# Nanobody mutations at a loop-rich surface of a DUF1364 protein

The nanobody covered a surface of its target, a DUF1364 domain-containing protein, formed mostly by loops with a few adjoining helical residues. The patch mixed hydrophobic, polar and charged side chains. All structures and binding effects described here were predicted by computation, not measured.

Target sequence: MAVKSNKIKSNKIRNSAKGKDCTLRLIGVCNFDSETTVLAHVGYDGGMATKCGDNMAVFACSDCHTEIDKTGREEYAADKLRAIEETQQDHIDSNLLRFG

Starting nanobody: QLQLVETGGGLVKPGGSLRLSCVVSGFRVYAAALAWVRQAPGKELEWVSSIIPSQGATYYEDSVKGRFTISTDNAKNTLYLQMSSLKPEDTAVYYCARVRGPKPREVSAFYHWGQGTQVTVSS

Predicted starting complex, target first:
């Protein structure tokens, strides 16, 4: 049985959201308050007691975070995809995520 | 370091025009909510205009609608205020600011702003 996951985990990534602008920026929801920003996991590869890899995360202000927590995993999928791209680019630019 | 630097102020006659610039470093203007505010001599700070570039949304105080235009250049990370049909009552120090809150056109708190640029409208 090959159930174990080699999910990306990094304390530097988990702490990377402090002071960052929200990447979700959900219309009608986002408060644009960078002081509330947390790293929010939005990837599908997770369970009740585990989160998806730290590479499948976004910078979320408090209001966007609350909104995605109360909606389904598939809600806001296009916004989440864009937010992942922007967040990963920030991690790459900060040398917290590398490929190669 | 987060920094906002306003330029473009000056002395202009009534009916004239000025373009204010705010060069930003330390965060991306595209991803933020930004505002111009002003303070006339002996008066409290007054909200002038706000922009949310990622949403294409702009907001104006009633007294400046049709005369002022807020915009950004994301490649230069710069916020602008194009002012036209200037009146003596527009005389103030103008500040650009990073803003927060659920209603960016009702600025509830500034948490980064520049040192300001003086605009004087006089004959």
């Amino acid at each position: 049985m090959a159930v174990k996951s080699n999910k990306i985990k990094s304390n530097k990534i988990r702490n990377s959201a402090k002071g960052k602008d929200c990447t979700l920026r959900l219309i009608g929801v986002c408060n644009f308050d960078s002081e509330t920003t947390v790293l929010a996991h939005v990837g599908y590869d997770g369970g009740m007691a585990t989160k998806c890899g730290d590479n499948m995360a976004v910078f979320a202000c408090s209001d966007c975070h609350t909104e995605i927590d109360k909606t389904g995993r598939e809600e806001y999928a296009a916004d989440k995809l864009r937010a992942i791209e922007e967040t990963q680019q920030d991690h790459i630019d900060s040398n917290l995520l590398r490929f190669g | 370091q987060l920094q906002l630097v306003e330029t473009g102020g000056g002395l202009v006659k009534p009916g004239g025009s000025l373009r204010l610039s705010c060069v930003v470093s330390g965060f991306r203007v595209y991803a933020a909510a930004l505002a111009w505010v002003r303070q006339a001599p002996g008066k409290e700070l007054e909200w002038v205009s706000s922009i949310i570039p990622s949403q294409g949304a702009t907001y104006y105080e009633d007294s400046v609608k049709g005369r002022f235009t807020i915009s950004t250049d994301n490649a230069k990370n710069t916020l602008y205020l194009q002012m036209s049909s200037l009146k003596p009552e527009d005389t103030a120090v103008y500040y650009c600011a990073r803003v927060r809150g659920p209603k960016p056109r009702e600025v509830s708190a500034f948490y980064h702003w520049g040192q300001g640029t003086q605009v004087t409208v006089s004959s």

Numbering is sequential along each chain and follows no antibody scheme. Each mutant was built on the best design so far and compared with it.

## R100→H/G101→N

In CDR3, R100 formed salt bridges with target D33 and E35, while G101 shared a backbone hydrogen bond with target N31. Modeling suggested that R100→H/G101→N loosened binding, and the pair was dropped. No reliable pose emerged. Lost charge pairing or lost glycine flexibility could have been responsible.

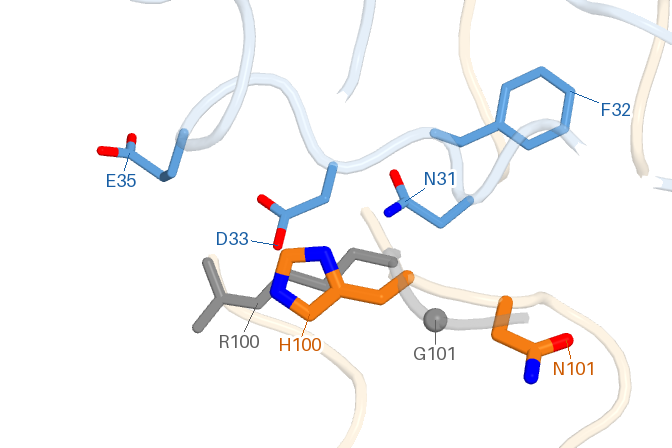
R100→H/G101→N near target N31, D33 and E35, with old side chains gray, new ones orange and target residues blue. The close-ups each come from a single predicted structure, whose polar contacts are dashed; the discussion ignores those that don't recur across predictions.

## R28→Y/P102→K

R28 in CDR1 only grazed target D21, as P102 in CDR3 did target N31. The prediction for R28→Y/P102→K was favorable, and both mutations were carried forward. Y28 remained peripheral, whereas K102 lay against target V29 and formed a salt bridge with target D63. That bridge offered a plausible explanation, although this mutant did not separate the two changes.

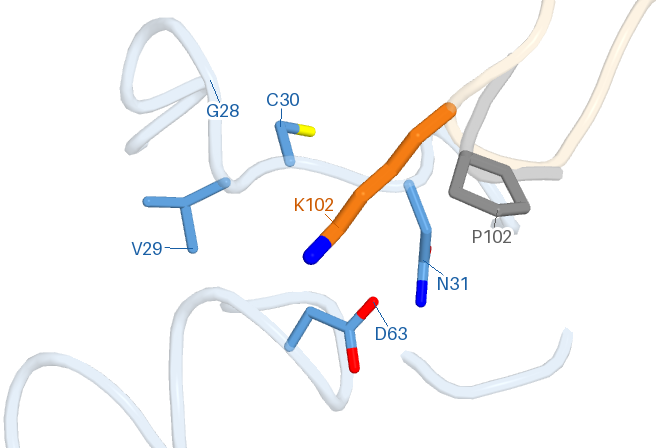
P102→K beside target V29, N31 and D63.

## A31→Y/A33→V

In CDR1, A31 rested on target D21 and A33 on target F32. The sequence containing A31→Y/A33→V was predicted to bind far more loosely and was set aside. Y31 reached target D21, R25 and E86, and V33 still met F32, but binder Y111 lost its hydrogen bonds to the target backbone. The added bulk may have shifted the interface, with neither mutation individually implicated.

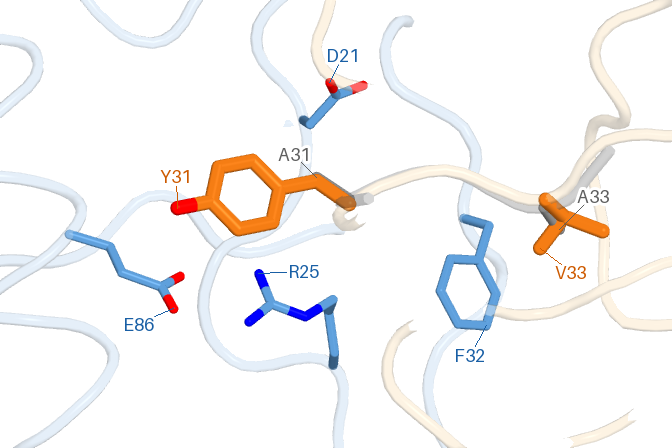
A31→Y/A33→V with target D21, R25, F32 and E86.

## A32→H

Binder A32, also in CDR1, made only glancing contact with target F32. If tested, A32→H would be expected to fall far behind the best design so far, so alanine stayed. The mutant could not be placed with confidence. A position with little target contact may still lack room for an imidazole ring.

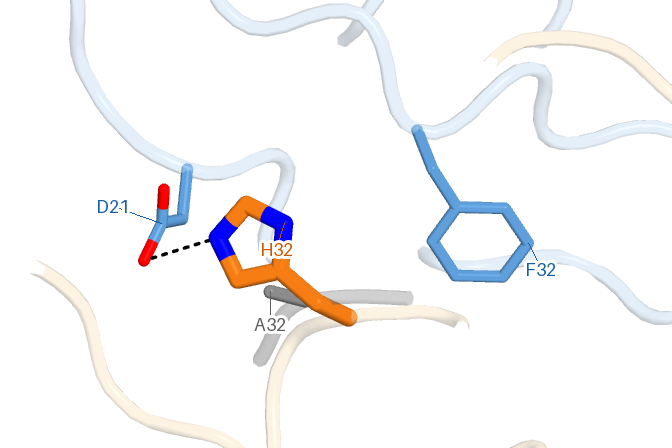
A32→H near target D21 and F32.

## R98→N

R98 in CDR3 formed a salt bridge with target D21. With R98→N in the binder, predicted affinity fell sharply, and arginine was retained. The modeled complex was uncertain, but asparagine, being short and neutral, probably could not replace the charge pair.

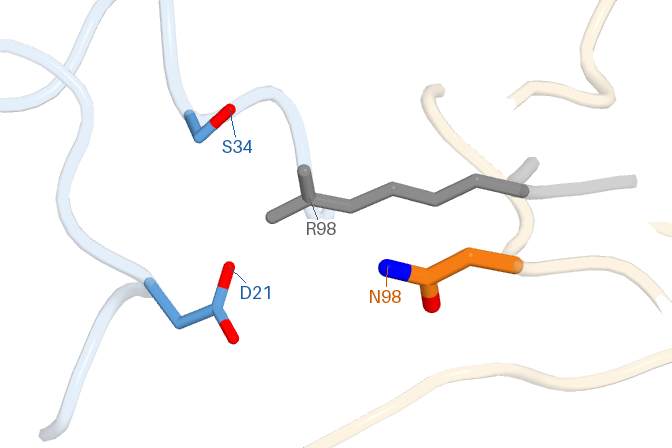
R98→N near target D21 and S34.

## R100→Y

Binder R100 lay along target D33 and paired with both that carboxylate and E35. Upon R100→Y, the complex was predicted to form far less readily, and the mutation was discarded. No dependable pose was obtained. With G101 untouched, the result implicated position 100 itself: tyrosine can pack and form hydrogen bonds, but this acidic patch apparently called for a positive charge.

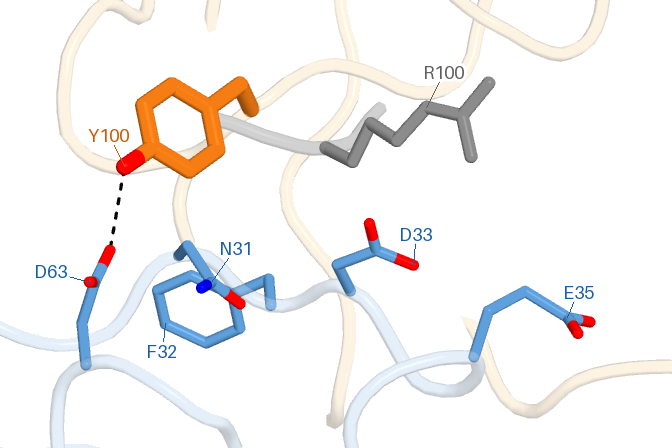
R100→Y with target D33, E35 and D63.

## R98→G/R100→N

Together, these binder arginines engaged target D21, D33 and E35. Modeling indicated that R98→G/R100→N greatly loosened binding, so both were kept as arginine. The mutant had no convincing bound arrangement. Its loss of positive charge fitted the pattern of the single mutants at each position.

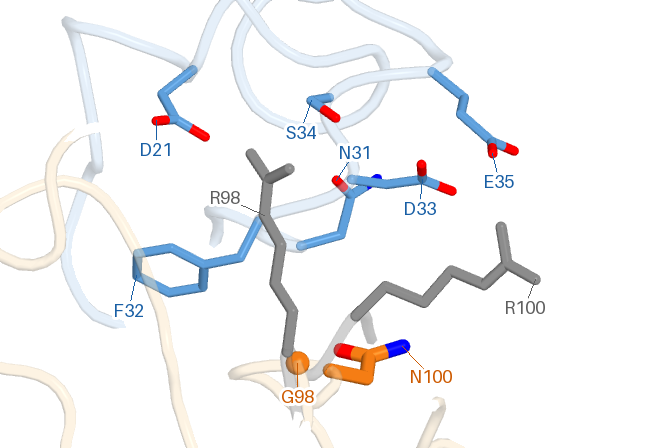
R98→G/R100→N laid onto the earlier design's pose, near target D21, D33 and E35.

## I52→G

I52 in CDR2 packed against the ring of target F32. The computed effect of I52→G was strongly unfavorable, and isoleucine remained. The new geometry was unresolved, but removing the side chain presumably stripped hydrophobic cover from the ring and may have made CDR2 more flexible.

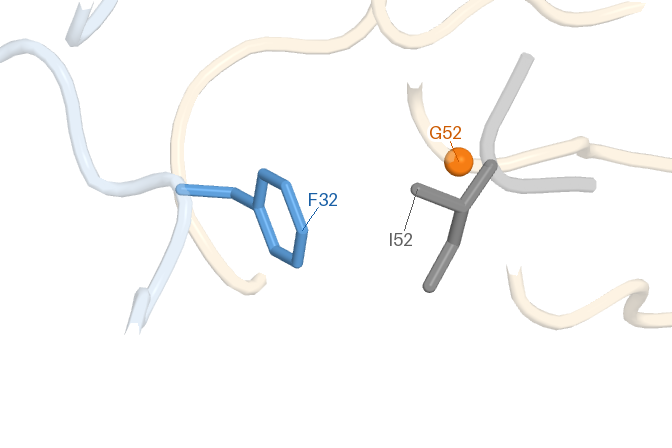
I52→G beside target F32.

## Y111→T

Y111 in CDR3 formed hydrogen bonds with the backbone of target F32 and S34, and with the S34 side chain. The sequence carrying Y111→T was predicted to bind more loosely and was not kept. T111 made no lasting target contact, probably because its hydroxyl sits too close to the main chain to span the gap that tyrosine had crossed.

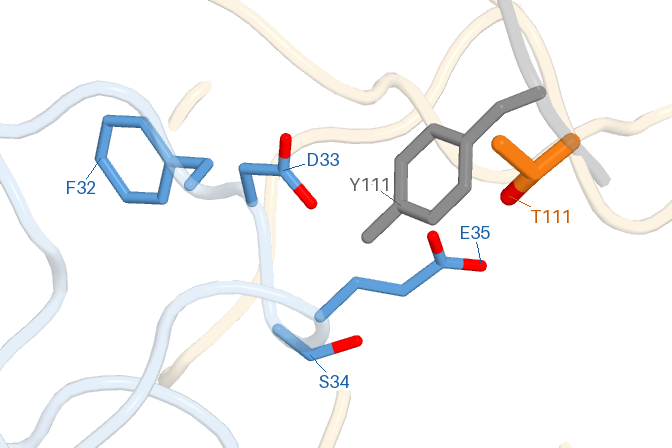
Y111→T facing target F32, S34 and E35.

## K102→L

Binder K102 touched target V29 and paired with target D63. In a test, K102→L would be expected to trail the best design so far, so lysine stayed. Leucine found no stable contact, even with the hydrophobic V29 nearby. This single change supported a contribution from lysine, most likely through its reach and charge.

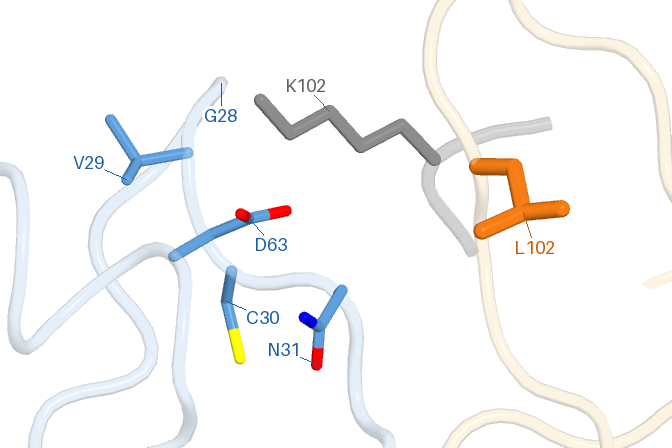
K102→L near target V29 and D63.

## Q55→W

Q55 in CDR2 leaned on target I27. When Q55→W was introduced, predicted affinity rose, and the mutant became the best design so far. W55 spread across target L26, I27, G28, C30 and F32 and formed a hydrogen bond with the backbone of target R25. The indole seemed to suit this loop by covering its largely nonpolar surface with a broad, flat face.

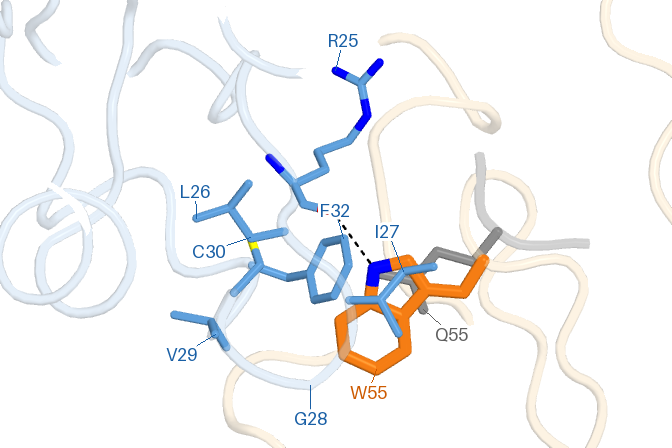
Q55→W against target R25, L26, I27, G28, C30 and F32.

## A33→W

The methyl group of binder A33 sat against target F32. Upon A33→W, the complex was predicted to form about as readily, and alanine was retained. Tryptophan contacted the same residue and gained no other partner. The position therefore appeared to tolerate bulk without profiting from it, so size at 33 alone was an unlikely explanation for the A31→Y/A33→V result.

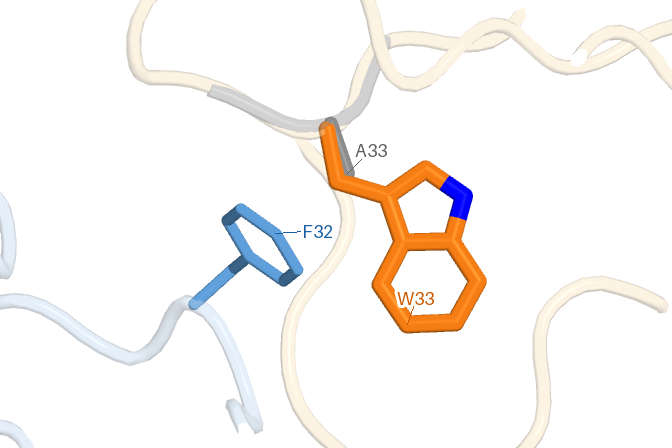
A33→W beside target F32.

## F110→A

F110 in CDR3 had no persistent contact with the target. The modeled complex suggested that F110→A tightened binding, and the mutation was carried forward. A110 likewise made no steady contact, but its neighbor Y111 now packed against target E35. Removing the ring may have let CDR3 settle differently, although direct contacts at position 110 did not explain the gain.

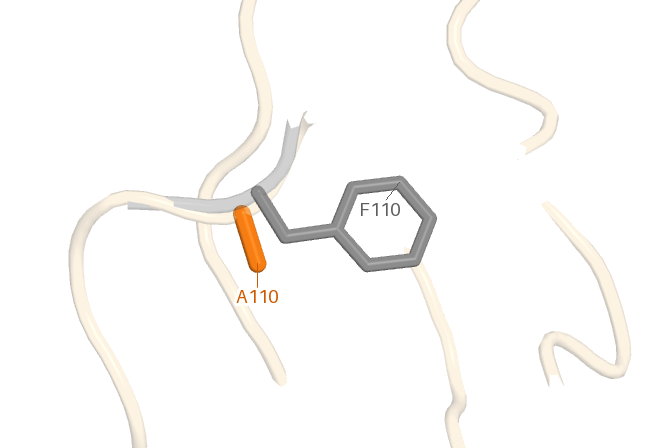
F110→A, with no target residue close enough to be drawn.

## I52→D

Binder I52 supplied a branched hydrocarbon contact to target F32. The prediction for I52→D was strongly unfavorable, and the mutation was rejected. No trustworthy pose resulted. Burying a carboxylate against a phenyl ring is costly, and together with the glycine mutant this pointed to a need for hydrophobic bulk.

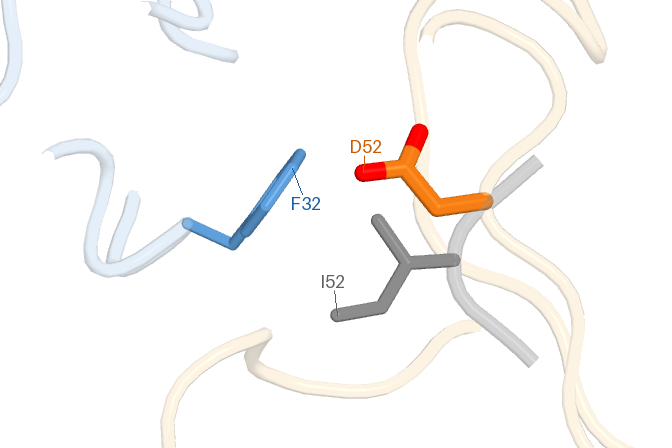
I52→D beside target F32.

## A32→S/W55→Y

Binder A32 brushed target F32, while W55 covered the target loop around I27. The sequence containing A32→S/W55→Y was predicted to bind about as tightly, and the best design so far was unchanged. S32 only grazed target D21 and F32. Y55 packed against target R25, I27 and F32 and formed hydrogen bonds with the R25 and L26 backbone. Target R25 also gained a hydrogen bond with binder S54 while losing contact with binder A31. New polar contacts may have offset the smaller ring, though the mutations could also have masked each other.

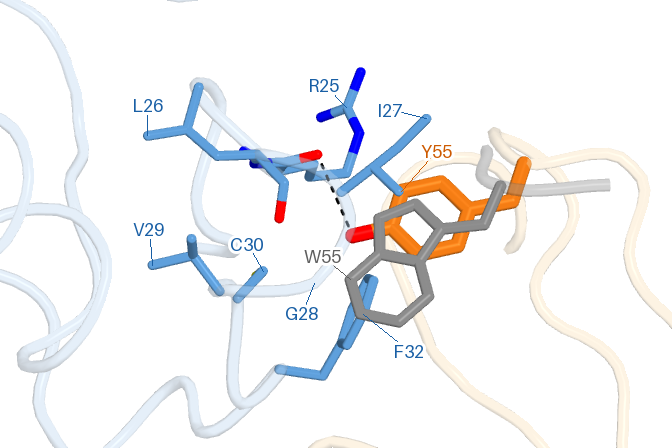
W55→Y with target R25, L26, I27 and F32.

## W55→M

Binder W55 combined broad loop packing with a hydrogen bond to the backbone of target R25. If tested, W55→M would be expected to come out behind the best design so far, so tryptophan stayed. Methionine touched only target I27 and F32 and lacked the hydrogen bond, suggesting that hydrophobicity alone could not replace an aromatic ring bearing a polar group.

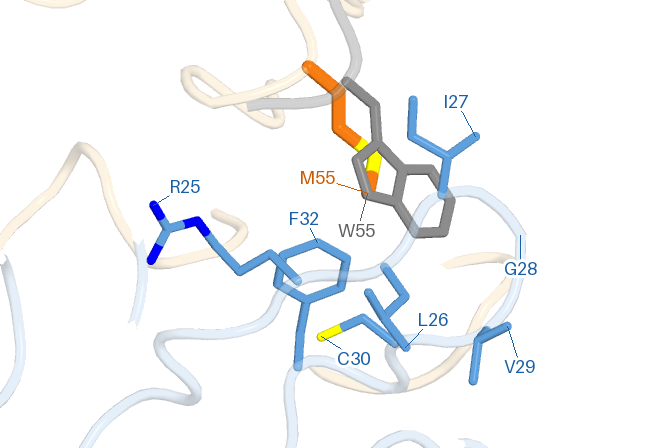
W55→M with target R25, I27 and F32.

## The final design and the preferences of the target

The best design overall carried R28→Y/Q55→W/P102→K/F110→A. It was predicted to bind far better than the starting nanobody, and its interface was modeled with confidence.

Final nanobody: QLQLVETGGGLVKPGGSLRLSCVVSGFYVYAAALAWVRQAPGKELEWVSSIIPSWGATYYEDSVKGRFTISTDNAKNTLYLQMSSLKPEDTAVYYCARVRGKKPREVSAAYHWGQGTQVTVSS

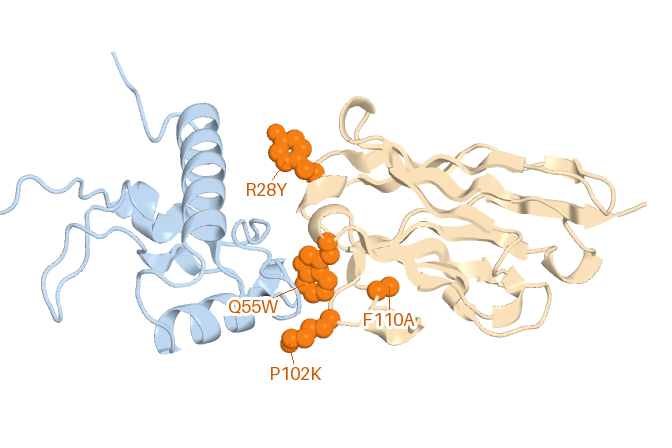
The whole final complex, with the target pale blue, the binder pale orange and side chains that differ from the start as orange spheres.

The predictions favored long, positively charged CDR3 side chains opposite the target's acidic residues: R98 for D21, R100 for D33 and E35, and K102 for D63. Every neutral replacement tried at these positions fared worse. Nearby, binder G101 paired with the backbone of target N31, although it was never mutated alone. Tyrosine was preferred at binder position 111, where it reached target F32 and S34, and alanine was preferred to phenylalanine at 110.

Over the hydrophobic part of the target, around I27 and F32, the predictions favored a nonpolar side chain at binder position 52 and an aromatic hydrogen-bond donor at 55. Tryptophan served there, as did tyrosine when accompanied by A32→S. In CDR1, small residues were the safer choice at 31 and 32, while 33 accepted a large ring without benefit. The predictions argued against neutralizing the CDR3 charges, shortening Y111, placing glycine or aspartate at 52 or methionine at 55, and enlarging CDR1 through A32→H or A31→Y/A33→V.